# Side-chain changes in a nanobody against a Thermoplasmata cyclophilin-like protein

The starting design is a 121-residue nanobody that meets its target, a cyclophilin TM1367-like domain-containing protein from Thermoplasmata, with all three CDRs and part of its framework. All structures and binding effects described here come from computation, not experiment.

Target: MDILCDVDGGISLKIRVREDATPTTEALLSALPFEGCASRWGDEVYFGAPFHTLLEEDARADMDVGEVAYWPDGDALALFFGKTPASIDDRPRAYSKCNVVGRMVSDPTILGAVRPGTRIRLSRL

Starting nanobody: QVQLVESGGGSVQAGGSLRLSCAASGVTLSNSNIGWFRQAPGKQREFVAAIFTIRGGPYYADSVKGRFTITRDNAKNTMYLQMDSLKPEDTAVYYCNANDQDSESEEKNYWGQGTQVTVSS

Predicted complex (target, then binder):
Amino acid sequence: MDILCDVDGGISLKIRVREDATPTTEALLSALPFEGCASRWGDEVYFGAPFHTLLEEDARADMDVGEVAYWPDGDALALFFGKTPASIDDRPRAYSKCNVVGRMVSDPTILGAVRPGTRIRLSRL
Amino acid sequence: QVQLVESGGGSVQAGGSLRLSCAASGVTLSNSNIGWFRQAPGKQREFVAAIFTIRGGPYYADSVKGRFTITRDNAKNTMYLQMDSLKPEDTAVYYCNANDQDSESEEKNYWGQGTQVTVSS
Repeated sequence: MDILCDVDGGISLKIRVREDATPTTEALLSALPFEGCASRWGDEVYFGAPFHTLLEEDARADMDVGEVAYWPDGDALALFFGKTPASIDDRPRAYSKCNVVGRMVSDPTILGAVRPGTRIRLSRL
Repeated sequence: QVQLVESGGGSVQAGGSLRLSCAASGVTLSNSNIGWFRQAPGKQREFVAAIFTIRGGPYYADSVKGRFTITRDNAKNTMYLQMDSLKPEDTAVYYCNANDQDSESEEKNYWGQGTQVTVSS
């Protein structure tokens, strides 16, 4: 299932939710639509999620460019598009394990233009 | 010009305490994601503690939870890491980190030069 991610200032991209349902993907889809306020952490955009789930068995901190994950510690979604402060090479890395919910099927490098404080909205296509 | 300057490192016996400081200039820590990382010899750099501008914090690596405390003094533009009940495995160079959220650029990520902490058994 694909969902829409709109960022104020004309940025729009699609997120493909992982096919194997998890408690986190179910919570995400049930909460749509919702808005958050973007923040940056290197080449990561993150924003608050209006749901809480527990850390899942397949959670990880090492990400690929384009992955979208839920961060249980802070109840936030993260869009990874490059190095973060936690990275040990050129790949994205979260500060702690996150539940992967999907990947961006649009070019994630467009997120480099996102400024902190910008409104971001997730909705069903 | 942004500078982050760590101080307060040193040697201590296991069970002891240290307080690290990181004084910032050229960046406002109250509008930054702030944190501490460490790197032991032959190991990859690892996350220790952070406070984020959204979803707040503080947040800790499991290995330090309950023993370490990150704080920020906005008036002094300084962050701290109180380290209690220190163990030999806490031996590392500690780096403060600030990721400025008051910017049009995603490249506003700053590191200190590091301060050595050595915990002897």

Numbering is sequential along each chain, not an antibody scheme. Binder Asn33, Phe37, Phe52 and Asn99 surround target Trp41. CDR2 covers target Tyr46, Trp71 and Tyr95, CDR3 reaches target Arg40 and Pro116, and the framework rests against the target's Pro85–Ile88 loop. Each mutant derives from the running best, initially this design, and is compared with it.

## Mutant 1

Binder Thr53, hydrogen-bonded to target Ser39, changes to Ser, and Arg55, bonded to the target's Gly74 and Asp75 backbone, to Gln. Asn97, grazing target Pro85, becomes Arg, and Asn99, against target Trp41, becomes Thr. The mutant scores far below the starting design. It cannot be placed reliably on the target, so contacts offer no explanation.

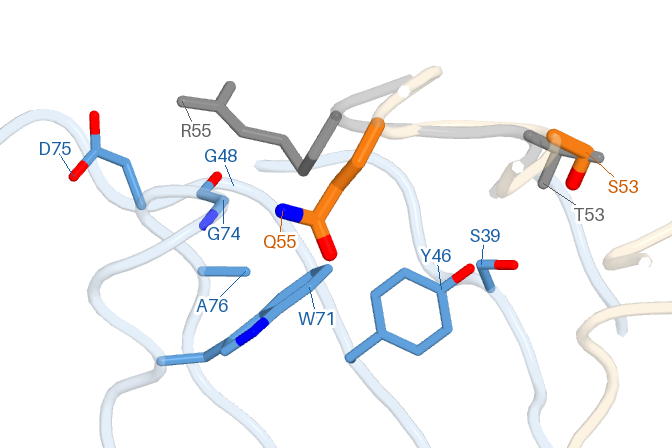
Arg55 to Gln and Thr53 to Ser, overlaid on the earlier pose near target Ser39, Gly74 and Asp75, with old side chains gray, new ones orange and target residues blue. These views use one predicted model apiece and draw its polar contacts as dashes; only those that persist from model to model count as bonds in the text.

## Mutant 2

Binder Asn33 changes to Asp. The Asn touches target Trp41 and hydrogen-bonds to target Tyr46 and the Arg40 backbone. The mutant comes out far ahead in the prediction and becomes the running best. Asp33 keeps Trp41 and Tyr46 but loses the Arg40 bond, while binder Asn99 gains one to the target's Gly42 backbone. A charged acceptor may suit the Tyr46 hydroxyl better, though the contacts alone do not explain so large a gain.

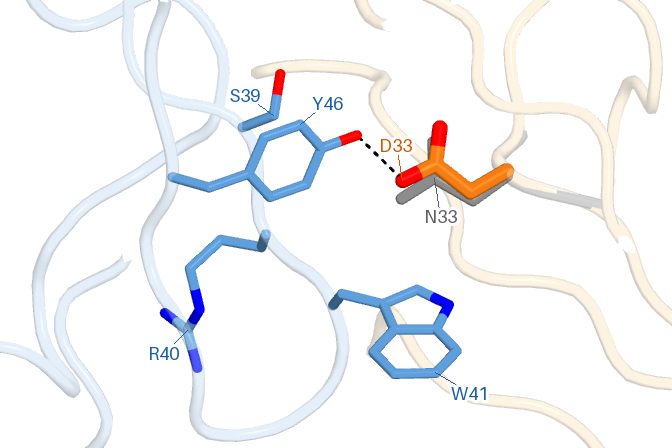
Asn33 to Asp, with target Arg40, Trp41 and Tyr46.

## Mutant 3

Binder Ser103, skimming target Arg115 and Pro116, changes to Pro, and Lys108, against target Arg40 and Pro116, to Tyr. The pair is predicted to stabilize the complex and is carried forward. Tyr108 lies against Arg40 and hydrogen-bonds to it, and the backbones of binder Pro103 and Ser105 now bond to Arg115. Proline may stiffen the loop and Tyr may relieve repulsion between positive charges, but their contributions cannot be separated.

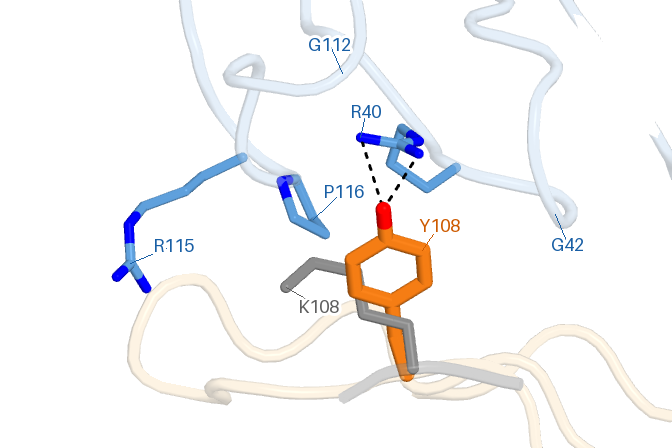
Lys108 to Tyr, with target Arg40, Arg115 and Pro116.

## Mutant 4

Binder Ile54, against target Tyr46, changes to Leu. Arg55, now salt-bridged to target Glu44 and touching Tyr46, Trp71, Ala76 and Tyr95, changes to Lys. Gly56, without lasting contact, becomes Asn, and Ser105, backbone-bonded to target Arg115, becomes Ala.

The mutant scores above the running best and replaces it. Leu54 additionally reaches target Gly48, and Lys55 forms a salt bridge with target Asp75 and a hydrogen bond to the Asp73 backbone. Asn56 stays free and Ala105 keeps its bond. A better fit of CDR2 to this acidic patch is a plausible reason, although no change is isolated.

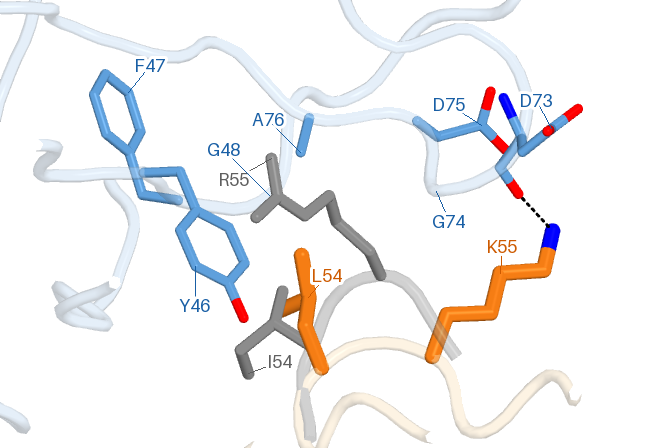
Arg55 to Lys and Ile54 to Leu, with target Tyr46, Gly48, Asp73 and Asp75.

## Mutant 5

Binder Asp33 (at target Trp41 and Tyr46) and Leu54 (at target Tyr46 and Gly48) both change to Thr. Phe52, among target Trp41, Trp71 and Tyr95, becomes Met, and Gln101, bonded to the target's Arg40 backbone, becomes Glu. The prediction puts this mutant far behind. Neither Thr33 nor Met52 touches Trp41, Thr54 disengages, and Glu101 bonds to target Ser39 instead. Poorer coverage of the target's aromatics probably contributes.

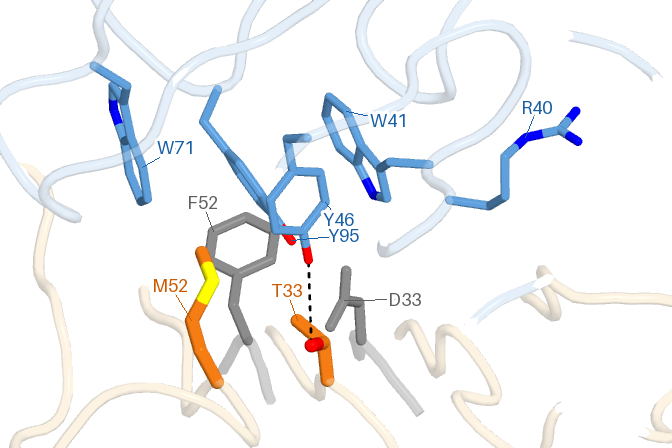
Phe52 to Met and Asp33 to Thr, with target Trp41, Tyr46, Trp71 and Tyr95.

## Mutant 6

The binder changes are Leu54 to Phe (at target Tyr46 and Gly48), Lys55 to Arg (at target Asp73–Asp75), Asn97 to Asp (at target Pro85) and Tyr108 to Leu (at target Arg40 and Pro116). Together they are predicted to destabilize the complex greatly. Phe54 touches more of the target and Leu108 keeps its partners, but Arg55 lacks the salt bridge and Asp97 leaves Pro85. Binder Asp33 also loses Trp41 and Asn99 loses Gly42, suggesting a disturbed interface center.

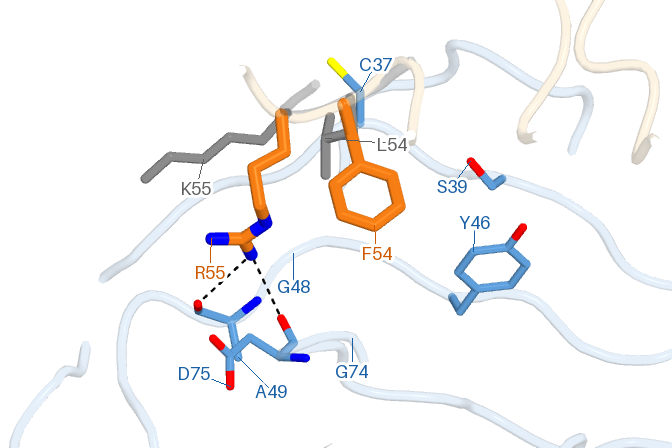
Leu54 to Phe and Lys55 to Arg, with the old binder overlaid on the new pose, near target Tyr46, Gly48 and Asp75.

## Mutant 7

Binder Asn97, which rests against target Pro85, changes to Ile. This mutant scores far below the running best. Ile97 touches both Pro85 and target Trp41, while the bond to the target's Gly42 backbone passes from binder Asn99 to Asn109. The branched side chain may upset the local polar arrangement, despite adding hydrophobic contact.

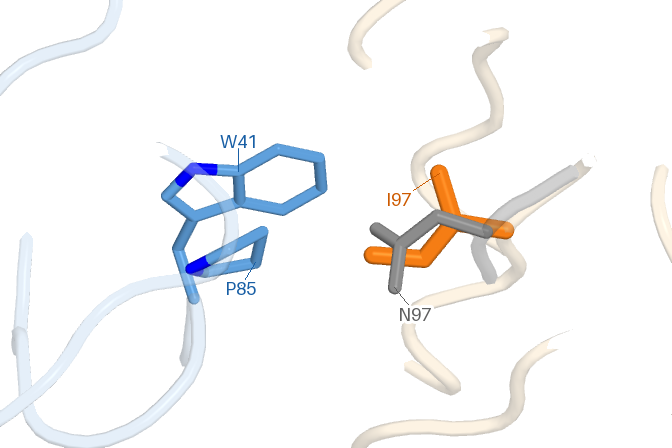
Asn97 to Ile, with target Trp41 and Pro85.

## Mutant 8

Binder Leu54, at target Tyr46 and Gly48, changes to Tyr, and Tyr59, across target Trp71, Asp73 and Tyr95, to Arg. Asp100, grazing target Pro116, becomes Lys, and Pro103, backbone-bonded to target Arg115, becomes Ser. The mutant comes out behind in the prediction. Tyr54 gains a bond to the target's Asp75 backbone and Arg59 a salt bridge with Asp73, while the CDR3 contacts persist. These gains may not repay the loss of Trp71 at position 59 and of binder Lys55's bond to Asp73.

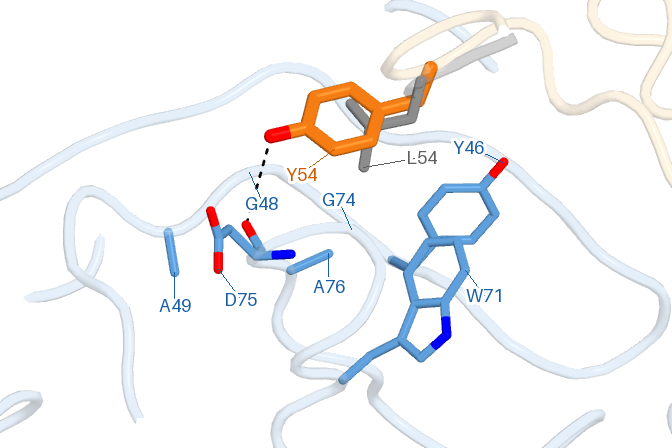
Leu54 to Tyr, with target Tyr46, Gly48 and Asp75.

## Mutant 9

Binder Asp33, at target Trp41 and Tyr46, changes to Tyr, and Pro103, backbone-bonded to target Arg115, to Thr. A large destabilization is predicted. Tyr33 reaches target Ser39 but gives up Trp41 and the hydrogen bond to Tyr46, and Thr103 only brushes Arg115. The ring may be too bulky for this site, though either change could be responsible.

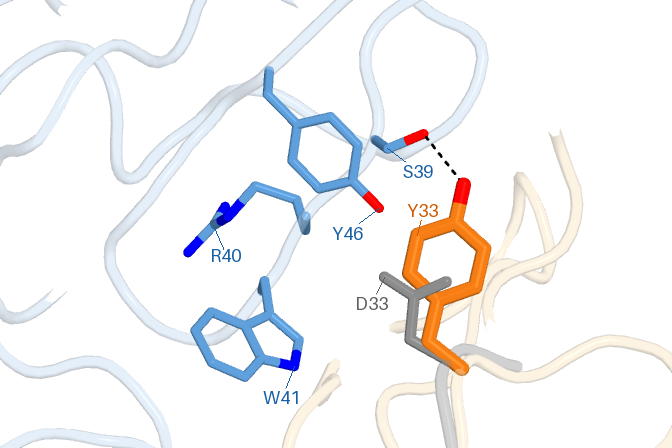
Asp33 to Tyr, with target Ser39, Trp41 and Tyr46.

## Mutant 10

Binder Asn99, touching target Trp41 and bonded to the Gly42 backbone, changes to Val. Asp102, at the fringe of target Pro116, changes to Asn. The pair scores below the running best. Asn102 remains peripheral, and Val99 keeps Trp41 but has no polar group for Gly42. That missing bond is a plausible cost, alongside lost contacts at binder Lys55, Asn97 and Tyr108.

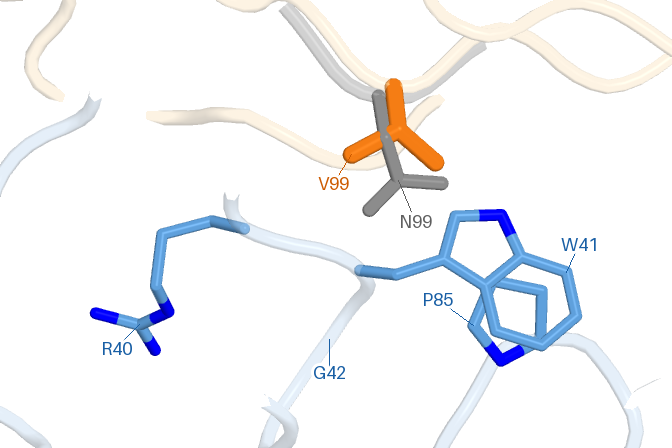
Asn99 to Val, with target Trp41 and Gly42.

## Mutant 11

Binder Phe52 and Tyr59, both against target Trp71 and Tyr95, change to Lys and Leu, respectively. Asn97, at target Pro85, becomes Ala, and Pro103, at target Arg115, becomes Ser. The mutant falls far behind in the prediction, with no dependable binding arrangement. Removing both rings and placing a charge among the target's aromatics is a possible cause.

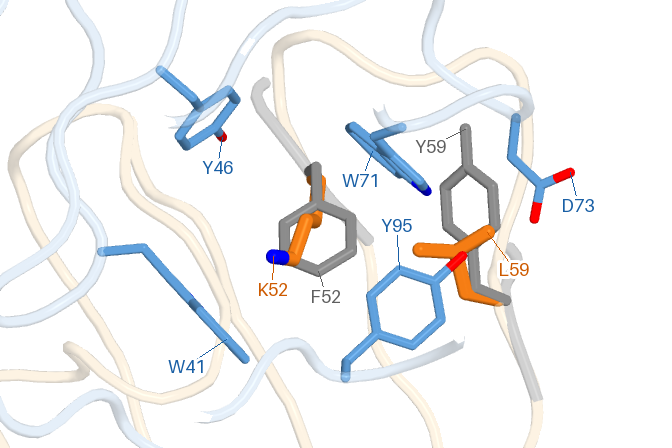
Phe52 to Lys and Tyr59 to Leu, overlaid on the earlier pose near target Trp41, Trp71 and Tyr95.

## Mutant 12

Binder Tyr59, lying across target Trp71, Asp73 and Tyr95, changes to Phe. The mutant scores about level with the running best, which retains Tyr. Phe59 keeps the same partners, suggesting that the hydroxyl is dispensable.

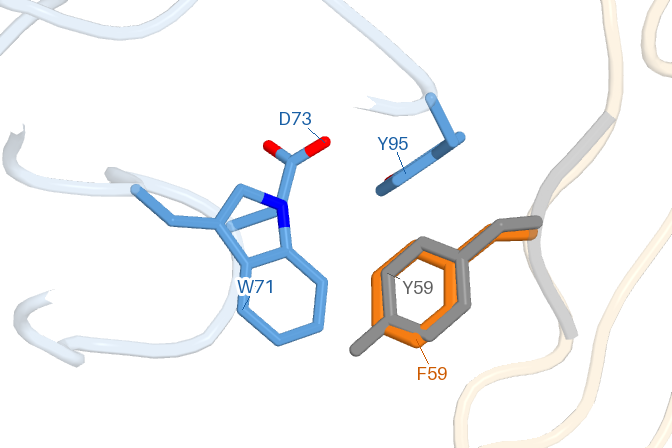
Tyr59 to Phe, with target Trp71, Asp73 and Tyr95.

## Mutant 13

The binder changes are Tyr59 to His (at target Trp71, Asp73 and Tyr95), Asn99 to Asp (at target Trp41 and Gly42), Asp102 to Ile (near target Pro116) and Ala105 to Gly (at target Arg115). The combination scores far below the running best. His59 bonds to Tyr95 but loses Trp71, Asp99 loses Gly42, Ile102 is free, and Gly105 keeps its backbone bond. Binder Lys55 also loses its salt bridge, so the cost is probably shared.

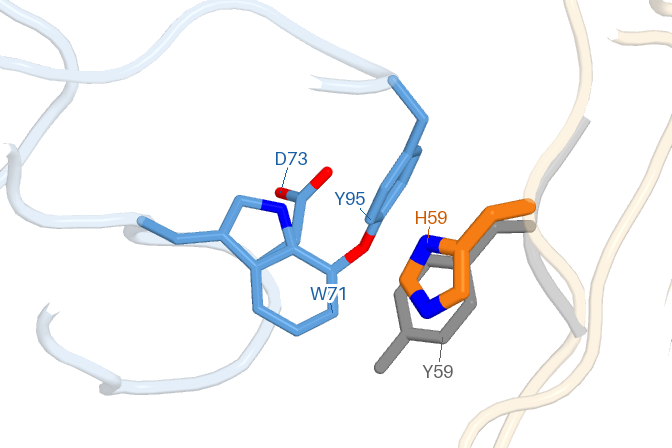
Tyr59 to His, with target Trp71, Asp73 and Tyr95.

## Mutant 14

Binder Tyr108, against target Arg40 and Pro116, changes to Trp. Predicted stability is essentially unchanged, and Tyr stays. Trp108 keeps both partners and also reaches target Arg115, so the site appears to accept a larger ring without rewarding it.

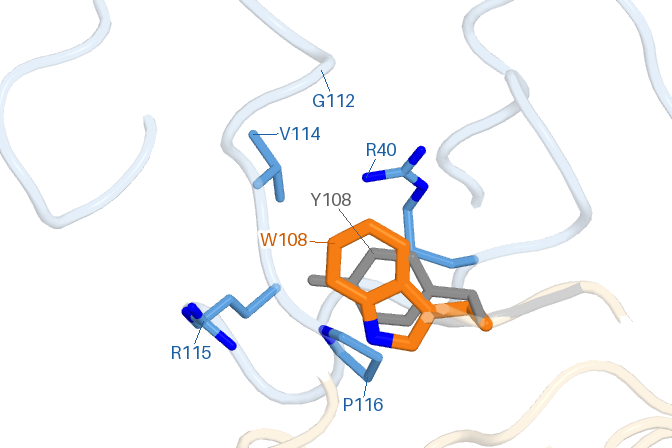
Tyr108 to Trp, with target Arg40, Arg115 and Pro116.

## Mutant 15

Binder Asp102, grazing target Pro116, changes to Val, and Pro103, backbone-bonded to target Arg115, to Ile. The pair is predicted to destabilize the complex strongly. Both new residues merely skim Pro116, and neither Ile103 nor binder Ala105 bonds to Arg115. Adjacent β-branched residues may favor a different loop shape.

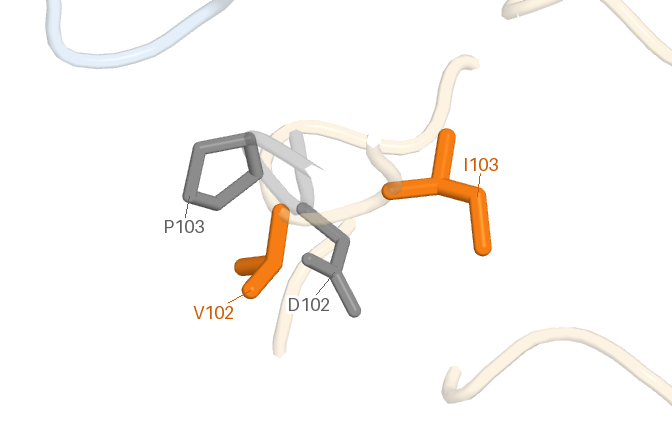
Pro103 to Ile and Asp102 to Val, with the old binder overlaid on the new pose and no target residue near enough to draw.

## Mutant 16

Binder Phe52, among target Trp41, Trp71 and Tyr95, changes to Leu. The mutant comes out far behind in the prediction. Leu52 no longer reaches Trp41, and binder Asp33, Lys55 and Tyr59 also lose contacts. The flat phenyl ring probably fills this site in a way that holds its neighbors in place.

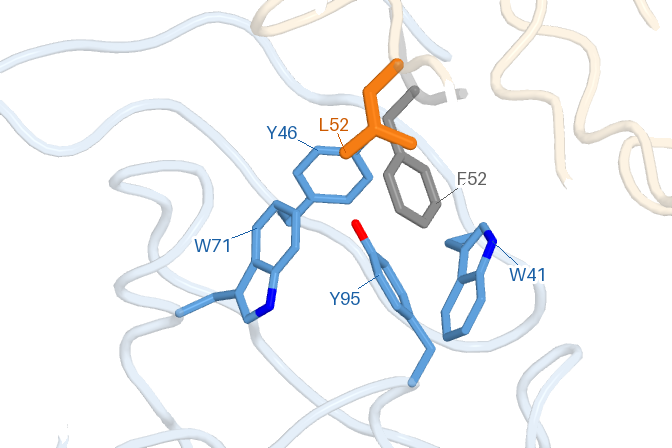
Phe52 to Leu, with target Trp41, Trp71 and Tyr95.

## Mutant 17

Binder Asp33, at target Trp41 and Tyr46, returns to Asn, and Phe52, among target Trp41, Trp71 and Tyr95, changes to Tyr. The result scores far below the running best. Both keep their partners and Asn33 regains the target's Arg40 backbone, so contacts do not explain the drop. Mutant 2 suggests that losing Asp33 contributes, while the effect of Tyr52 remains unresolved.

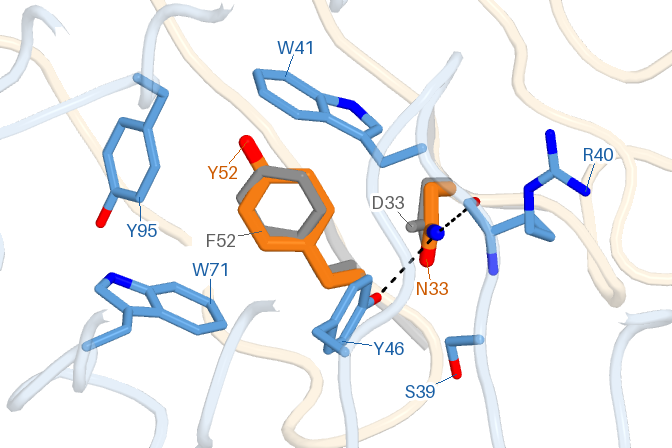
Phe52 to Tyr and Asp33 to Asn, with target Arg40, Trp41, Tyr46, Trp71 and Tyr95.

## Mutant 18

The binder changes are Leu54 to Gly (at target Tyr46 and Gly48), Lys55 to Arg (at target Asp73–Asp75), Tyr59 to Val (at target Trp71, Asp73 and Tyr95) and Ala105 to Asn (at target Arg115). The prediction places this mutant far behind. Gly54 disengages, Arg55 lacks the salt bridge, and Val59 keeps only Tyr95. Asn105 preserves its backbone bond, which points to CDR2 as the likelier cause.

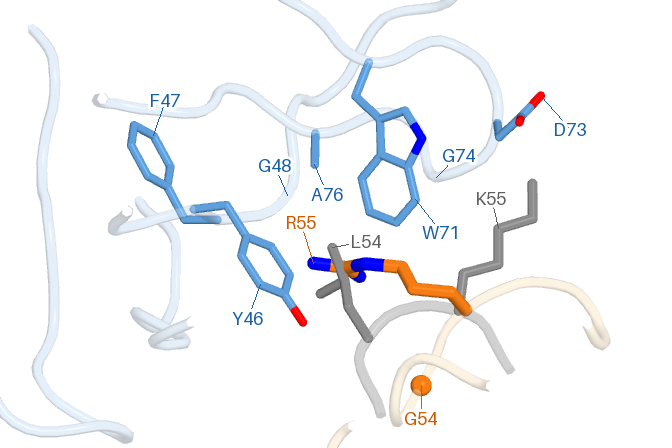
Lys55 to Arg and Leu54 to Gly, with target Tyr46, Gly48, Trp71 and Asp73.

## The final design

Mutant 4 is the overall best, scoring far above the start with a confidently predicted interface. It carries Asp33, Leu54, Lys55, Asn56, Pro103, Ala105 and Tyr108.

Final nanobody: QVQLVESGGGSVQAGGSLRLSCAASGVTLSNSDIGWFRQAPGKQREFVAAIFTLKNGPYYADSVKGRFTITRDNAKNTMYLQMDSLKPEDTAVYYCNANDQDPEAEEYNYWGQGTQVTVSS

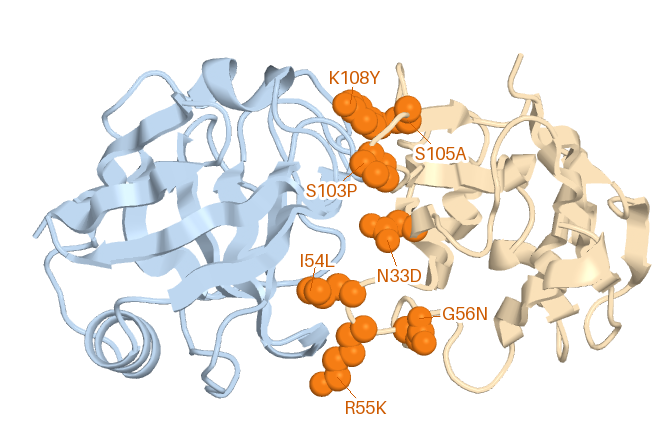
The final complex, with the target pale blue, the binder pale orange and side chains that differ from the start as orange spheres.

## What the target wants from a binder

Single changes give the clearest evidence. Around target Trp41, Tyr46, Trp71, Pro85 and Tyr95, the predictions favor binder Asp33 over Asn, Phe52 over Leu and Asn97 over Ile. Tyr or Phe serves at binder position 59, against target Trp71 and Tyr95, and Tyr or Trp at 108, against target Arg40 and Pro116.

Grouped changes more tentatively favor binder Leu54 beside target Tyr46, Lys55 paired with target Asp75, Asn99 bonded to target Gly42, and Pro103 in a loop that offers its backbone to target Arg115. Binder Phe37 and Trp111, both against target Pro85, and Phe47, against target Tyr95, support the interface but are untested.

The predictions disfavor stripping rings from the aromatic patch, removing the charge at binder position 33, and putting branched hydrophobic residues at 97, 99 or the 102–103 pair. Extra contacts alone are a poor guide, since several mutants gain them and still score lower.